Scientist: An arginine sits on a loop of our target, at a site rich in tyrosines and isoleucines. The target is a Trm112 family protein from unclassified Gammaproteobacteria, possibly just one domain, and the binder is a nanobody.

The target sequence is MSIENSFLEYICCPITKQPLDFVSKELLSKINHSINKSKISRKDGRSIDYSLTNALITKDKTIIYPVYDDFPILIEDYAILMEQIK

The starting binder is QVQLAETGGGLVQPGGARTLSCAASESISSRMIFGWYRQAPGKPRELVAEIPGAGVTQYGDSLKGRFTISRDNAANTVNLQMNNLAPEDTALYYCNARKLKNFHYDTYWGQGTQVTVSS

Backbone model:
């Protein structure tokens, strides 16, 4: 895992244009628990049936994007709304 | 510009298996999201499988377990293994790539390879 913090300066949420930061370990566990116990959908409507190894979150903490192989998937289709996470 | 070339289509008997391959004009990497889509006559194009990362896959409804997407870094291909094929799997199968370029993803499609399952 090696996304440098300076990389965060060059990216933003493709939907809201907000800055992004890495989710905490605790929040990631909560997100993954919700994925495992309930139906969590991407913004394109497809269900997620796998755990995230990392993610970015908007400053207002409403939208997350998965990070796969150390690269964030900053595509609106892959956005996950935090309102789904219980 | 990424160019994608599908191979492996053809006629197959019900219950049969087939592997489709998608060759990319650039080195496949974790910064590229690959997928397979299909379009049967009279139906909209639909997701078959996508592989956004090396260990992450997602499948279209009812296809997980029969179909498997994988990356073959040595061959520089993205493969779709299809098992227990049935006539409803008859379709034109397209490779898709999304490449991260300047903080945006650009989308590329192959021309498609026909899979026909006789009934």
């Amino acid at each position: 895992m090696s996304i440098e913090n300076s990389f965060l300066e060059y990216i933003c949420c493709p939907i809201t244009k907000q800055p992004l930061d890495f989710v905490s370990k605790e929040l990631l566990s909560k997100i993954n628990h919700s994925i495992n116990k309930s139906k969590i959908s991407r913004k394109d409507g497809r269900s997620i049936d796998y755990s995230l190894t990392n993610a970015l979150i908007t400053k207002d903490k409403t939208i997350i994007y998965p990070v796969y192989d150390d690269f964030p998937i900053l595509i609106e289709d892959y956005a996950i709304l935090m309102e789904q996470i219980k | 510009q990424v160019q994608l070339a599908e191979t492996g289509g053809g006629l197959v008997q019900p219950g049969g298996a087939r592997t489709l391959s998608c060759a990319a004009s650039e080195s496949i990497s974790s910064r590229m999201i690959f997928g397979w889509y299909r379009q049967a006559p009279g139906k909209p194009r639909e997701l078959v499988a996508e592989i956004p990362g090396a260990g992450v896959t997602q499948y279209g409804d009812s296809l997980k377990g029969r179909f498997t997407i994988s990356r073959d870094n040595a061959a520089n291909t993205v493969n779709l293994q299809m098992n227990n094929l049935a006539p409803e799997d008859t379709a034109l199968y397209y490779c898709n790539a999304r490449k991260l370029k300047n903080f945006h993803y650009d989308t590329y499609w192959g021309q498609g390879t026909q899979v026909t399952v006789s009934s």

How do they meet?

Colleague: That arginine, the target's Arg42, forms a salt bridge with the binder's Glu50. The binder's CDR2 lies by target Tyr50, Tyr68 and Tyr78, while CDR3 reaches Phe7, Tyr10, Ile11, Ile73 and Ile75. Numbering is sequential along each chain, not an antibody scheme. All structures and binding effects here are computed, not observed.

Scientist: If we introduce Pro52Ile in CDR2, should we expect the binder to improve?

Colleague: Yes, improvement is expected. Proline touches target Tyr68 and Tyr78, while isoleucine keeps only Tyr68. Nearby, binder Gln58 gains target Tyr50 and binder Val56 loses Tyr68. That exchange doesn't explain the gain, though a branched hydrophobic side chain may suit these aromatic surroundings. This becomes the parent sequence, the baseline for comparison.

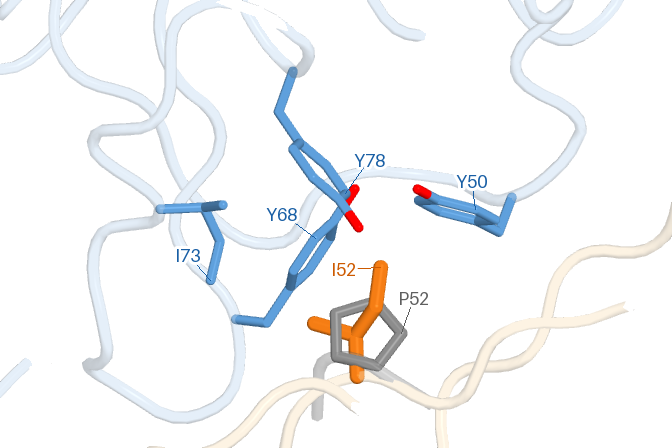
Pro52Ile near target Tyr50, Tyr68, Ile73 and Tyr78, with the old side chain gray, the new one orange and target residues blue. Throughout, dashed lines are the polar contacts of just the one model drawn; a bond that most other predictions lack is treated as absent in the text.

Scientist: If the binder carries Glu50Met in CDR2, does binding get stronger?

Colleague: No, it is predicted to weaken greatly. Glutamate pairs with target Arg42 and both hydrogen-bonds to and rests against Tyr78. Methionine has no charge and is a poor hydrogen-bond partner, which may be why the variant cannot be placed reliably. Glu50 stays.

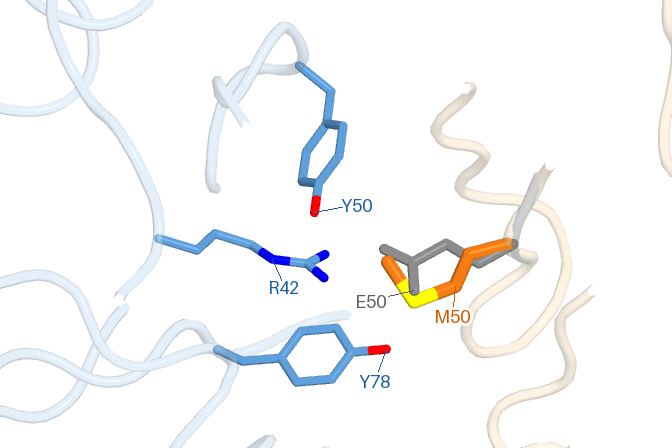
Glu50Met laid onto the earlier design's pose, near target Arg42, Tyr50 and Tyr78.

Scientist: How would you characterise the effect of Ala54Tyr in CDR2?

Colleague: Neutral, by prediction. Alanine makes a backbone hydrogen bond with target Asp69. Tyrosine also hydrogen-bonds to Asp69 and leans against it, but an aspartate probably offers a ring little hydrophobic surface. Ala54 remains.

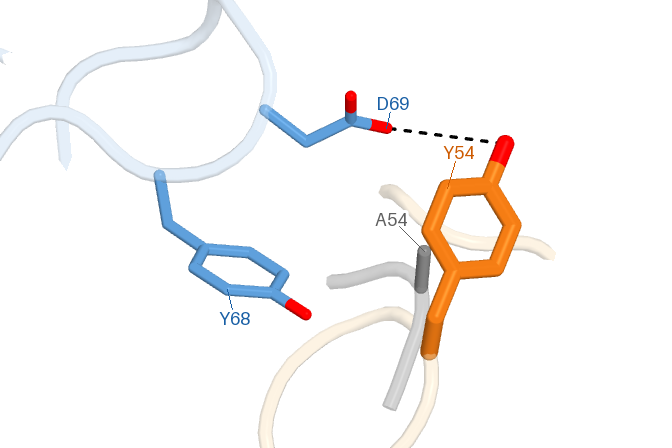
Ala54Tyr beside target Tyr68 and Asp69.

Scientist: Should we expect an improvement from Gly53Ala, next door?

Colleague: Yes, one is expected. Glycine only grazes target Asp69, whereas alanine sits against Tyr68. Binder Ile52 also gains target Tyr50, and Val56 regains Tyr68. The added methyl plausibly fills a gap and steadies the loop against the tyrosines. The mutation joins the parent sequence.

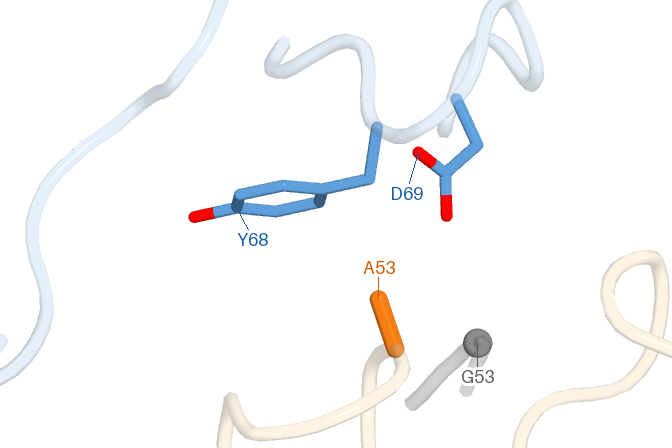
Gly53Ala beside target Tyr68 and Asp69.

Scientist: Would Leu100His in CDR3 strengthen binding?

Colleague: No, predicted binding stays about the same. Leucine just brushes target Phe71, and histidine makes fuller contact with it. That meeting of rings apparently adds little, so Leu100 stays.

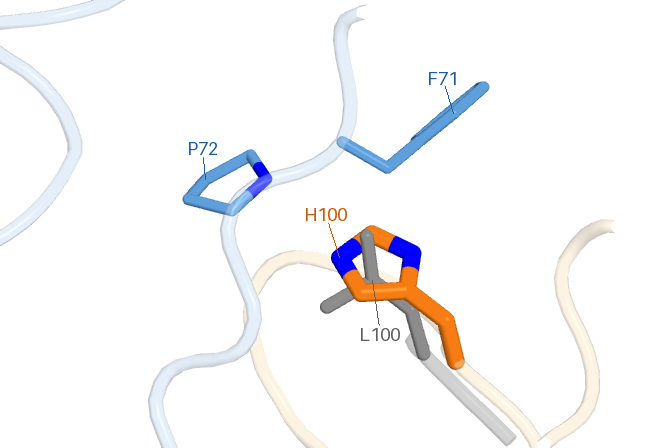
Leu100His near target Phe71 and Pro72.

Scientist: What is the effect of Arg98Ile in CDR3?

Colleague: Favourable: modelled binding improves. Arginine lies against target Ile75 and Tyr78 and forms a salt bridge with Asp77. Isoleucine gives up the bridge but keeps both other contacts, while binder Leu100 gains target Ile75 and binder Asn102 gains Phe7. A compact nonpolar side chain may let the loop settle onto this hydrophobic patch. The parent sequence now includes Ile98.

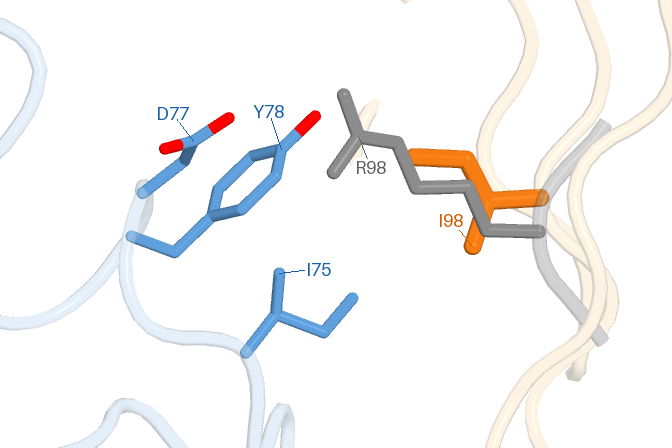
Arg98Ile near target Ile75, Asp77 and Tyr78.

Scientist: If we introduce Tyr105Arg in CDR3, should the binder improve?

Colleague: No, expect a decline. Both side chains touch target Ile75, but with arginine, binder Ile98 loses Tyr78 and Asn102 loses Phe7. A flexible, charged chain is probably a poorer cover for an isoleucine than a ring is. Tyr105 stays.

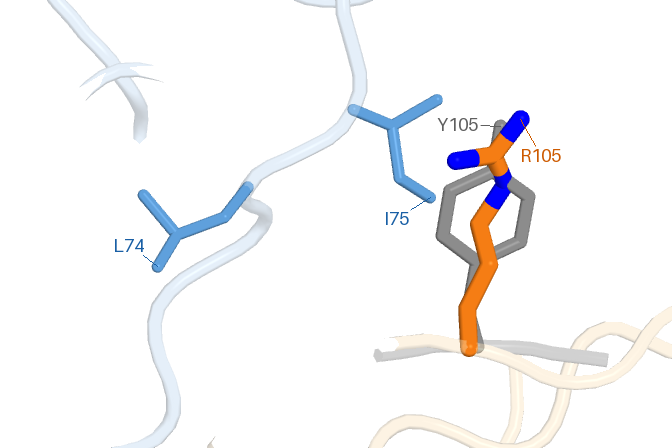
Tyr105Arg beside target Leu74 and Ile75.

Scientist: With Leu100Arg, does binding get stronger?

Colleague: No, it is predicted to weaken. Leucine now rests on target Ile75, whereas arginine lies against Phe7 and Phe71. Binder Ile33 and Tyr105 also gain Phe71, and Tyr105 hydrogen-bonds to the backbone of target Pro72. However, Ile98 loses Tyr78 and Asn102 loses Phe7. The new contacts seem not to repay those given up, and Leu100 remains.

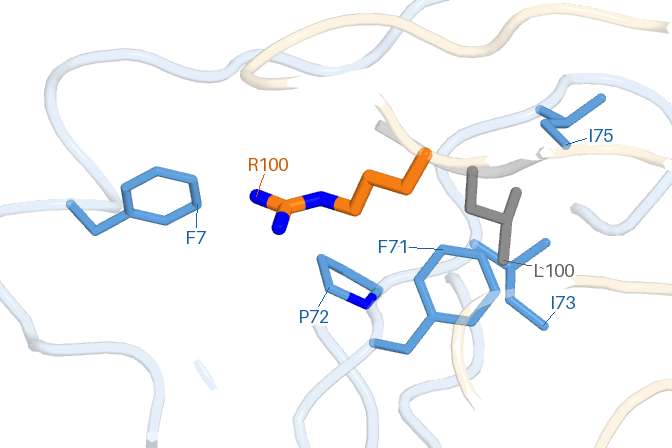
Leu100Arg among target Phe7, Phe71, Pro72, Ile73 and Ile75.

Scientist: How would you characterise Glu50Met in the current parent sequence?

Colleague: Strongly unfavourable in the prediction, as before. Methionine cannot reproduce glutamate's salt bridge to target Arg42 or its hydrogen bond to Tyr78, and again no trustworthy pose emerges. The gains elsewhere apparently cannot compensate, so Glu50 is kept.

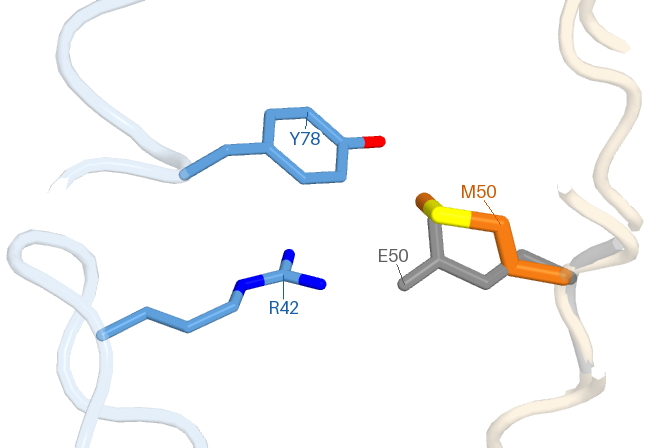
Glu50Met laid onto the earlier design's pose, beside target Arg42 and Tyr78.

Scientist: Should we expect Phe103Ser in CDR3 to help?

Colleague: No, expect no meaningful change. Phenylalanine lies against target Tyr10 and Ile11, while serine hardly reaches Tyr10. Losing so much hydrophobic contact without a penalty suggests that this patch contributes little. The parent sequence keeps Phe103.

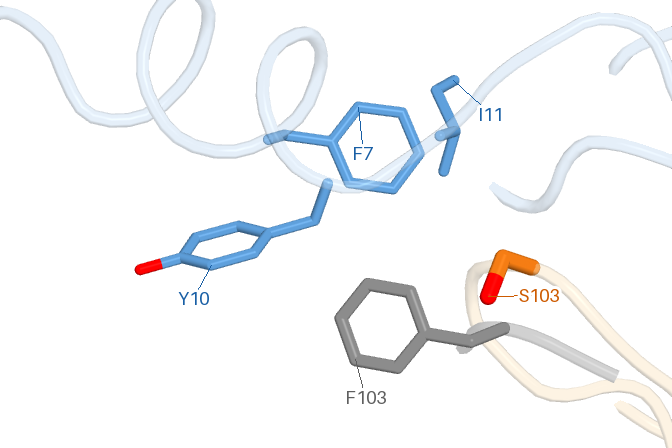
Phe103Ser near target Phe7, Tyr10 and Ile11.

Scientist: If the binder carries Leu100Val, does it bind more strongly?

Colleague: No, modelled binding weakens. The shorter valine touches target Phe71 instead of Ile75, and again Ile98 loses Tyr78 and Asn102 loses Phe7. Since arginine also gives up Ile75, leucine's fit there may be what matters. The neutral histidine trial used a parent sequence that lacked that contact. Leu100 stays.

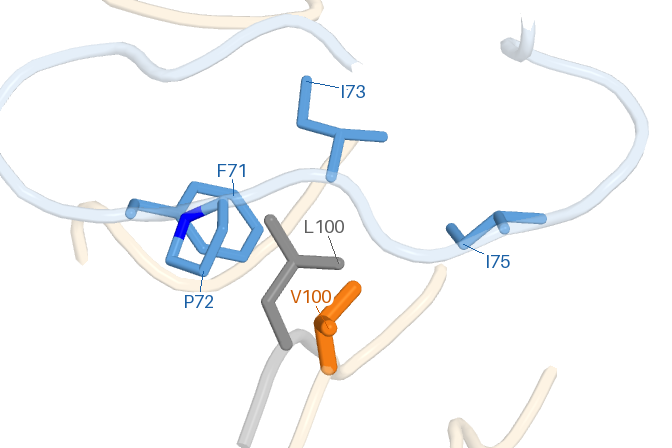
Leu100Val near target Phe71, Pro72, Ile73 and Ile75.

Scientist: What is the effect of Thr57Val in CDR2?

Colleague: Neutral, as computed. The two similarly shaped residues only skim target Asp49 and Tyr50, so the hydroxyl probably matters little. Binder Gln58 gains a hydrogen bond to the Asp49 backbone, and Ile98 loses Tyr78. The mutation is not adopted.

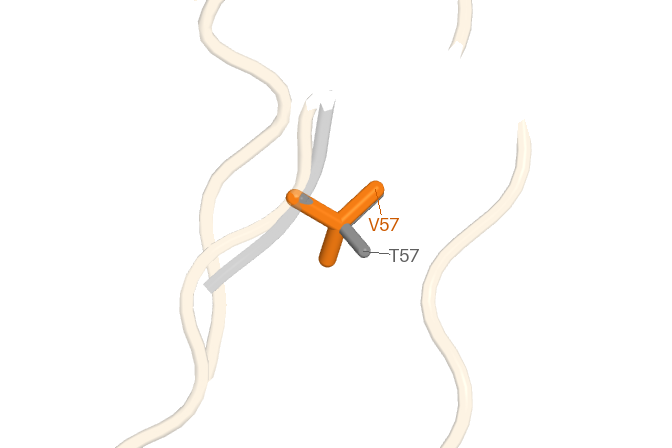
Thr57Val, with no target residue close enough to be drawn.

Scientist: If we introduce Ile98Trp, should we expect improvement?

Colleague: No, expect little change. Tryptophan keeps target Ile75 but not Tyr78. Binder Ile33 also loses Tyr78, Leu100 loses Ile75 and Asn102 loses Phe7. In return, Tyr105 gains target Ile73 and Gln58 hydrogen-bonds to the Asp49 backbone. The position seems to accept a larger nonpolar residue without rewarding it, so Ile98 remains.

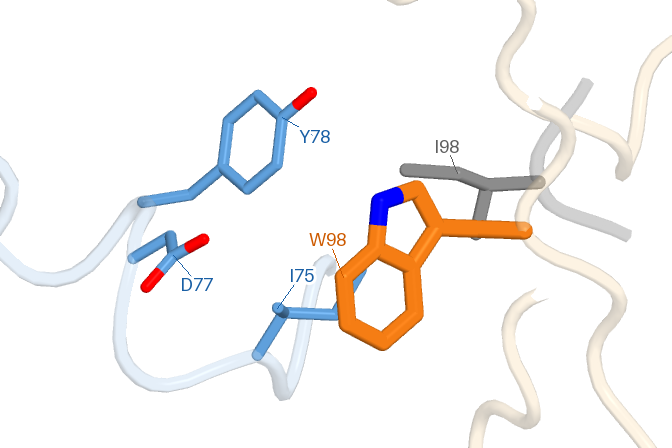
Ile98Trp near target Ile75, Asp77 and Tyr78.

Scientist: Would Tyr59Phe in CDR2 strengthen binding?

Colleague: No, predicted binding is about the same. Tyrosine is marginally in contact with target Asp49, and phenylalanine with Arg46 and Asp49, so the hydroxyl appears dispensable. Ile98 again loses Tyr78, which suggests that this loss alone cannot explain the earlier declines. Tyr59 stays.

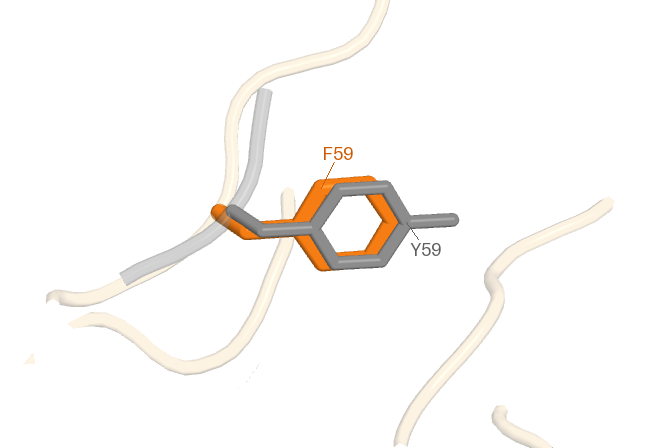
Tyr59Phe, with no target residue close enough to be drawn.

Scientist: How would you characterise Glu50Asp?

Colleague: Strongly unfavourable: predicted binding suffers greatly. Aspartate keeps the salt bridge to target Arg42 and the hydrogen bond to Tyr78, but no longer rests against that tyrosine, and neither does Ile98. Being one carbon shorter, it may make those bonds only at the cost of a poorer fit. Together with methionine, this suggests that both charge and reach matter. Glu50 stays.

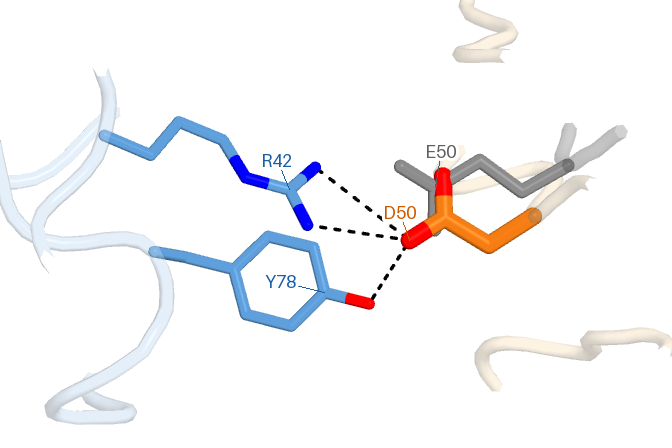
Glu50Asp beside target Arg42 and Tyr78.

Scientist: Should we expect Tyr105Asn to improve the binder?

Colleague: No, a decline is expected. Asparagine still touches target Ile75 and adds a hydrogen bond to the Leu74 backbone, while Ile98 loses Tyr78. The new bond presumably does not make up for the ring's broad surface. Tyr105 remains.

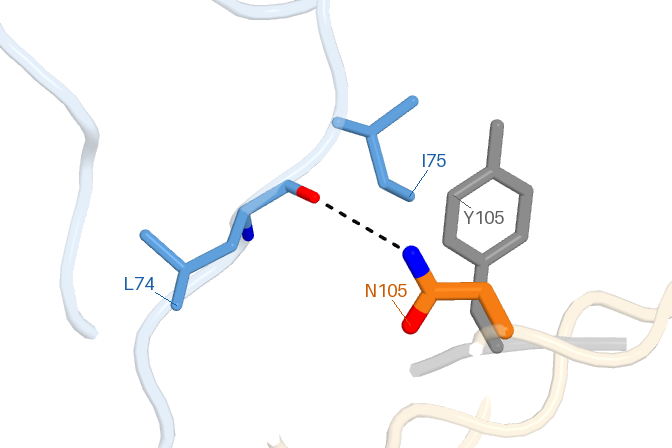
Tyr105Asn beside target Leu74 and Ile75.

Scientist: With Tyr105His, does binding get stronger?

Colleague: No, modelled binding stays about level. Histidine keeps tyrosine's contact with target Ile75, although Ile98 loses Tyr78 and Leu100 loses Ile75. Since arginine and asparagine both fare worse, a flat ring may be what this position needs. The parent sequence is unchanged.

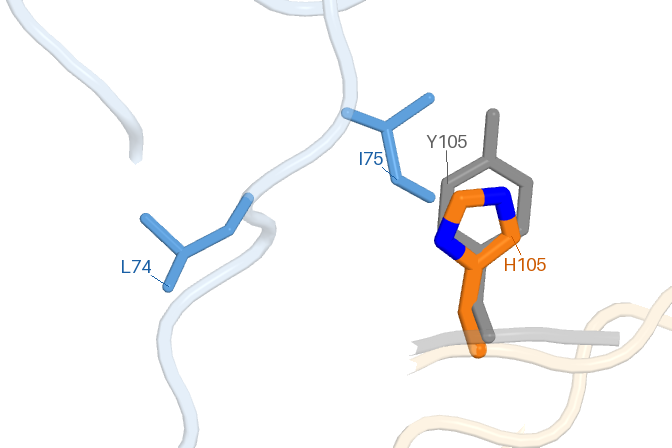
Tyr105His beside target Leu74 and Ile75.

Scientist: Which design is best overall?

Colleague: The one carrying Pro52Ile/Gly53Ala/Arg98Ile. It is predicted to be far better than the start, though its modelled interface has only moderate confidence.

Its sequence is QVQLAETGGGLVQPGGARTLSCAASESISSRMIFGWYRQAPGKPRELVAEIIAAGVTQYGDSLKGRFTISRDNAANTVNLQMNNLAPEDTALYYCNAIKLKNFHYDTYWGQGTQVTVSS

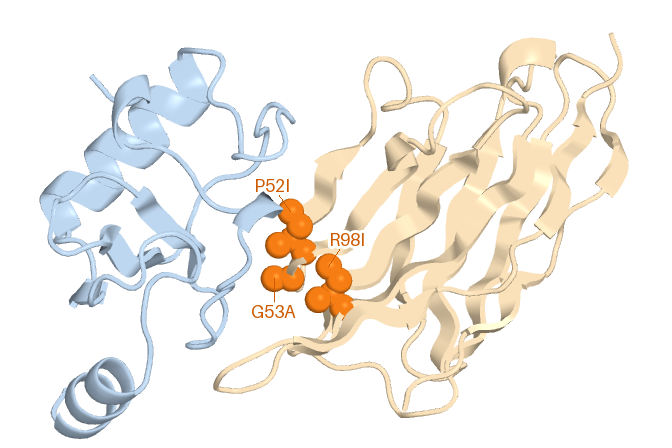
The whole final complex, with the target pale blue, the binder pale orange and the side chains changed by Pro52Ile/Gly53Ala/Arg98Ile as orange spheres.

Scientist: So what does this target want from a binder?

Colleague: Above all, the predictions favour glutamate at binder position 50, pairing with target Arg42 while bonding to and resting against Tyr78. Beside it, they favour compact nonpolar residues: isoleucine at 52 against the target's Tyr50, Tyr68 and Tyr78, and alanine at 53 against Tyr68.

In CDR3, they favour hydrophobic cover for target Ile75, with a nonpolar residue at 98, leucine at 100 and a ring at 105. The salt bridge to target Asp77 appears expendable, and the mutations tried at binder positions 54, 57, 59 and 103 matter little.

The predictions argue against removing the charge or shortening the side chain at 50, against arginine or valine at 100, and against arginine or asparagine at 105. An extra contact or hydrogen bond is not in itself a predicted gain.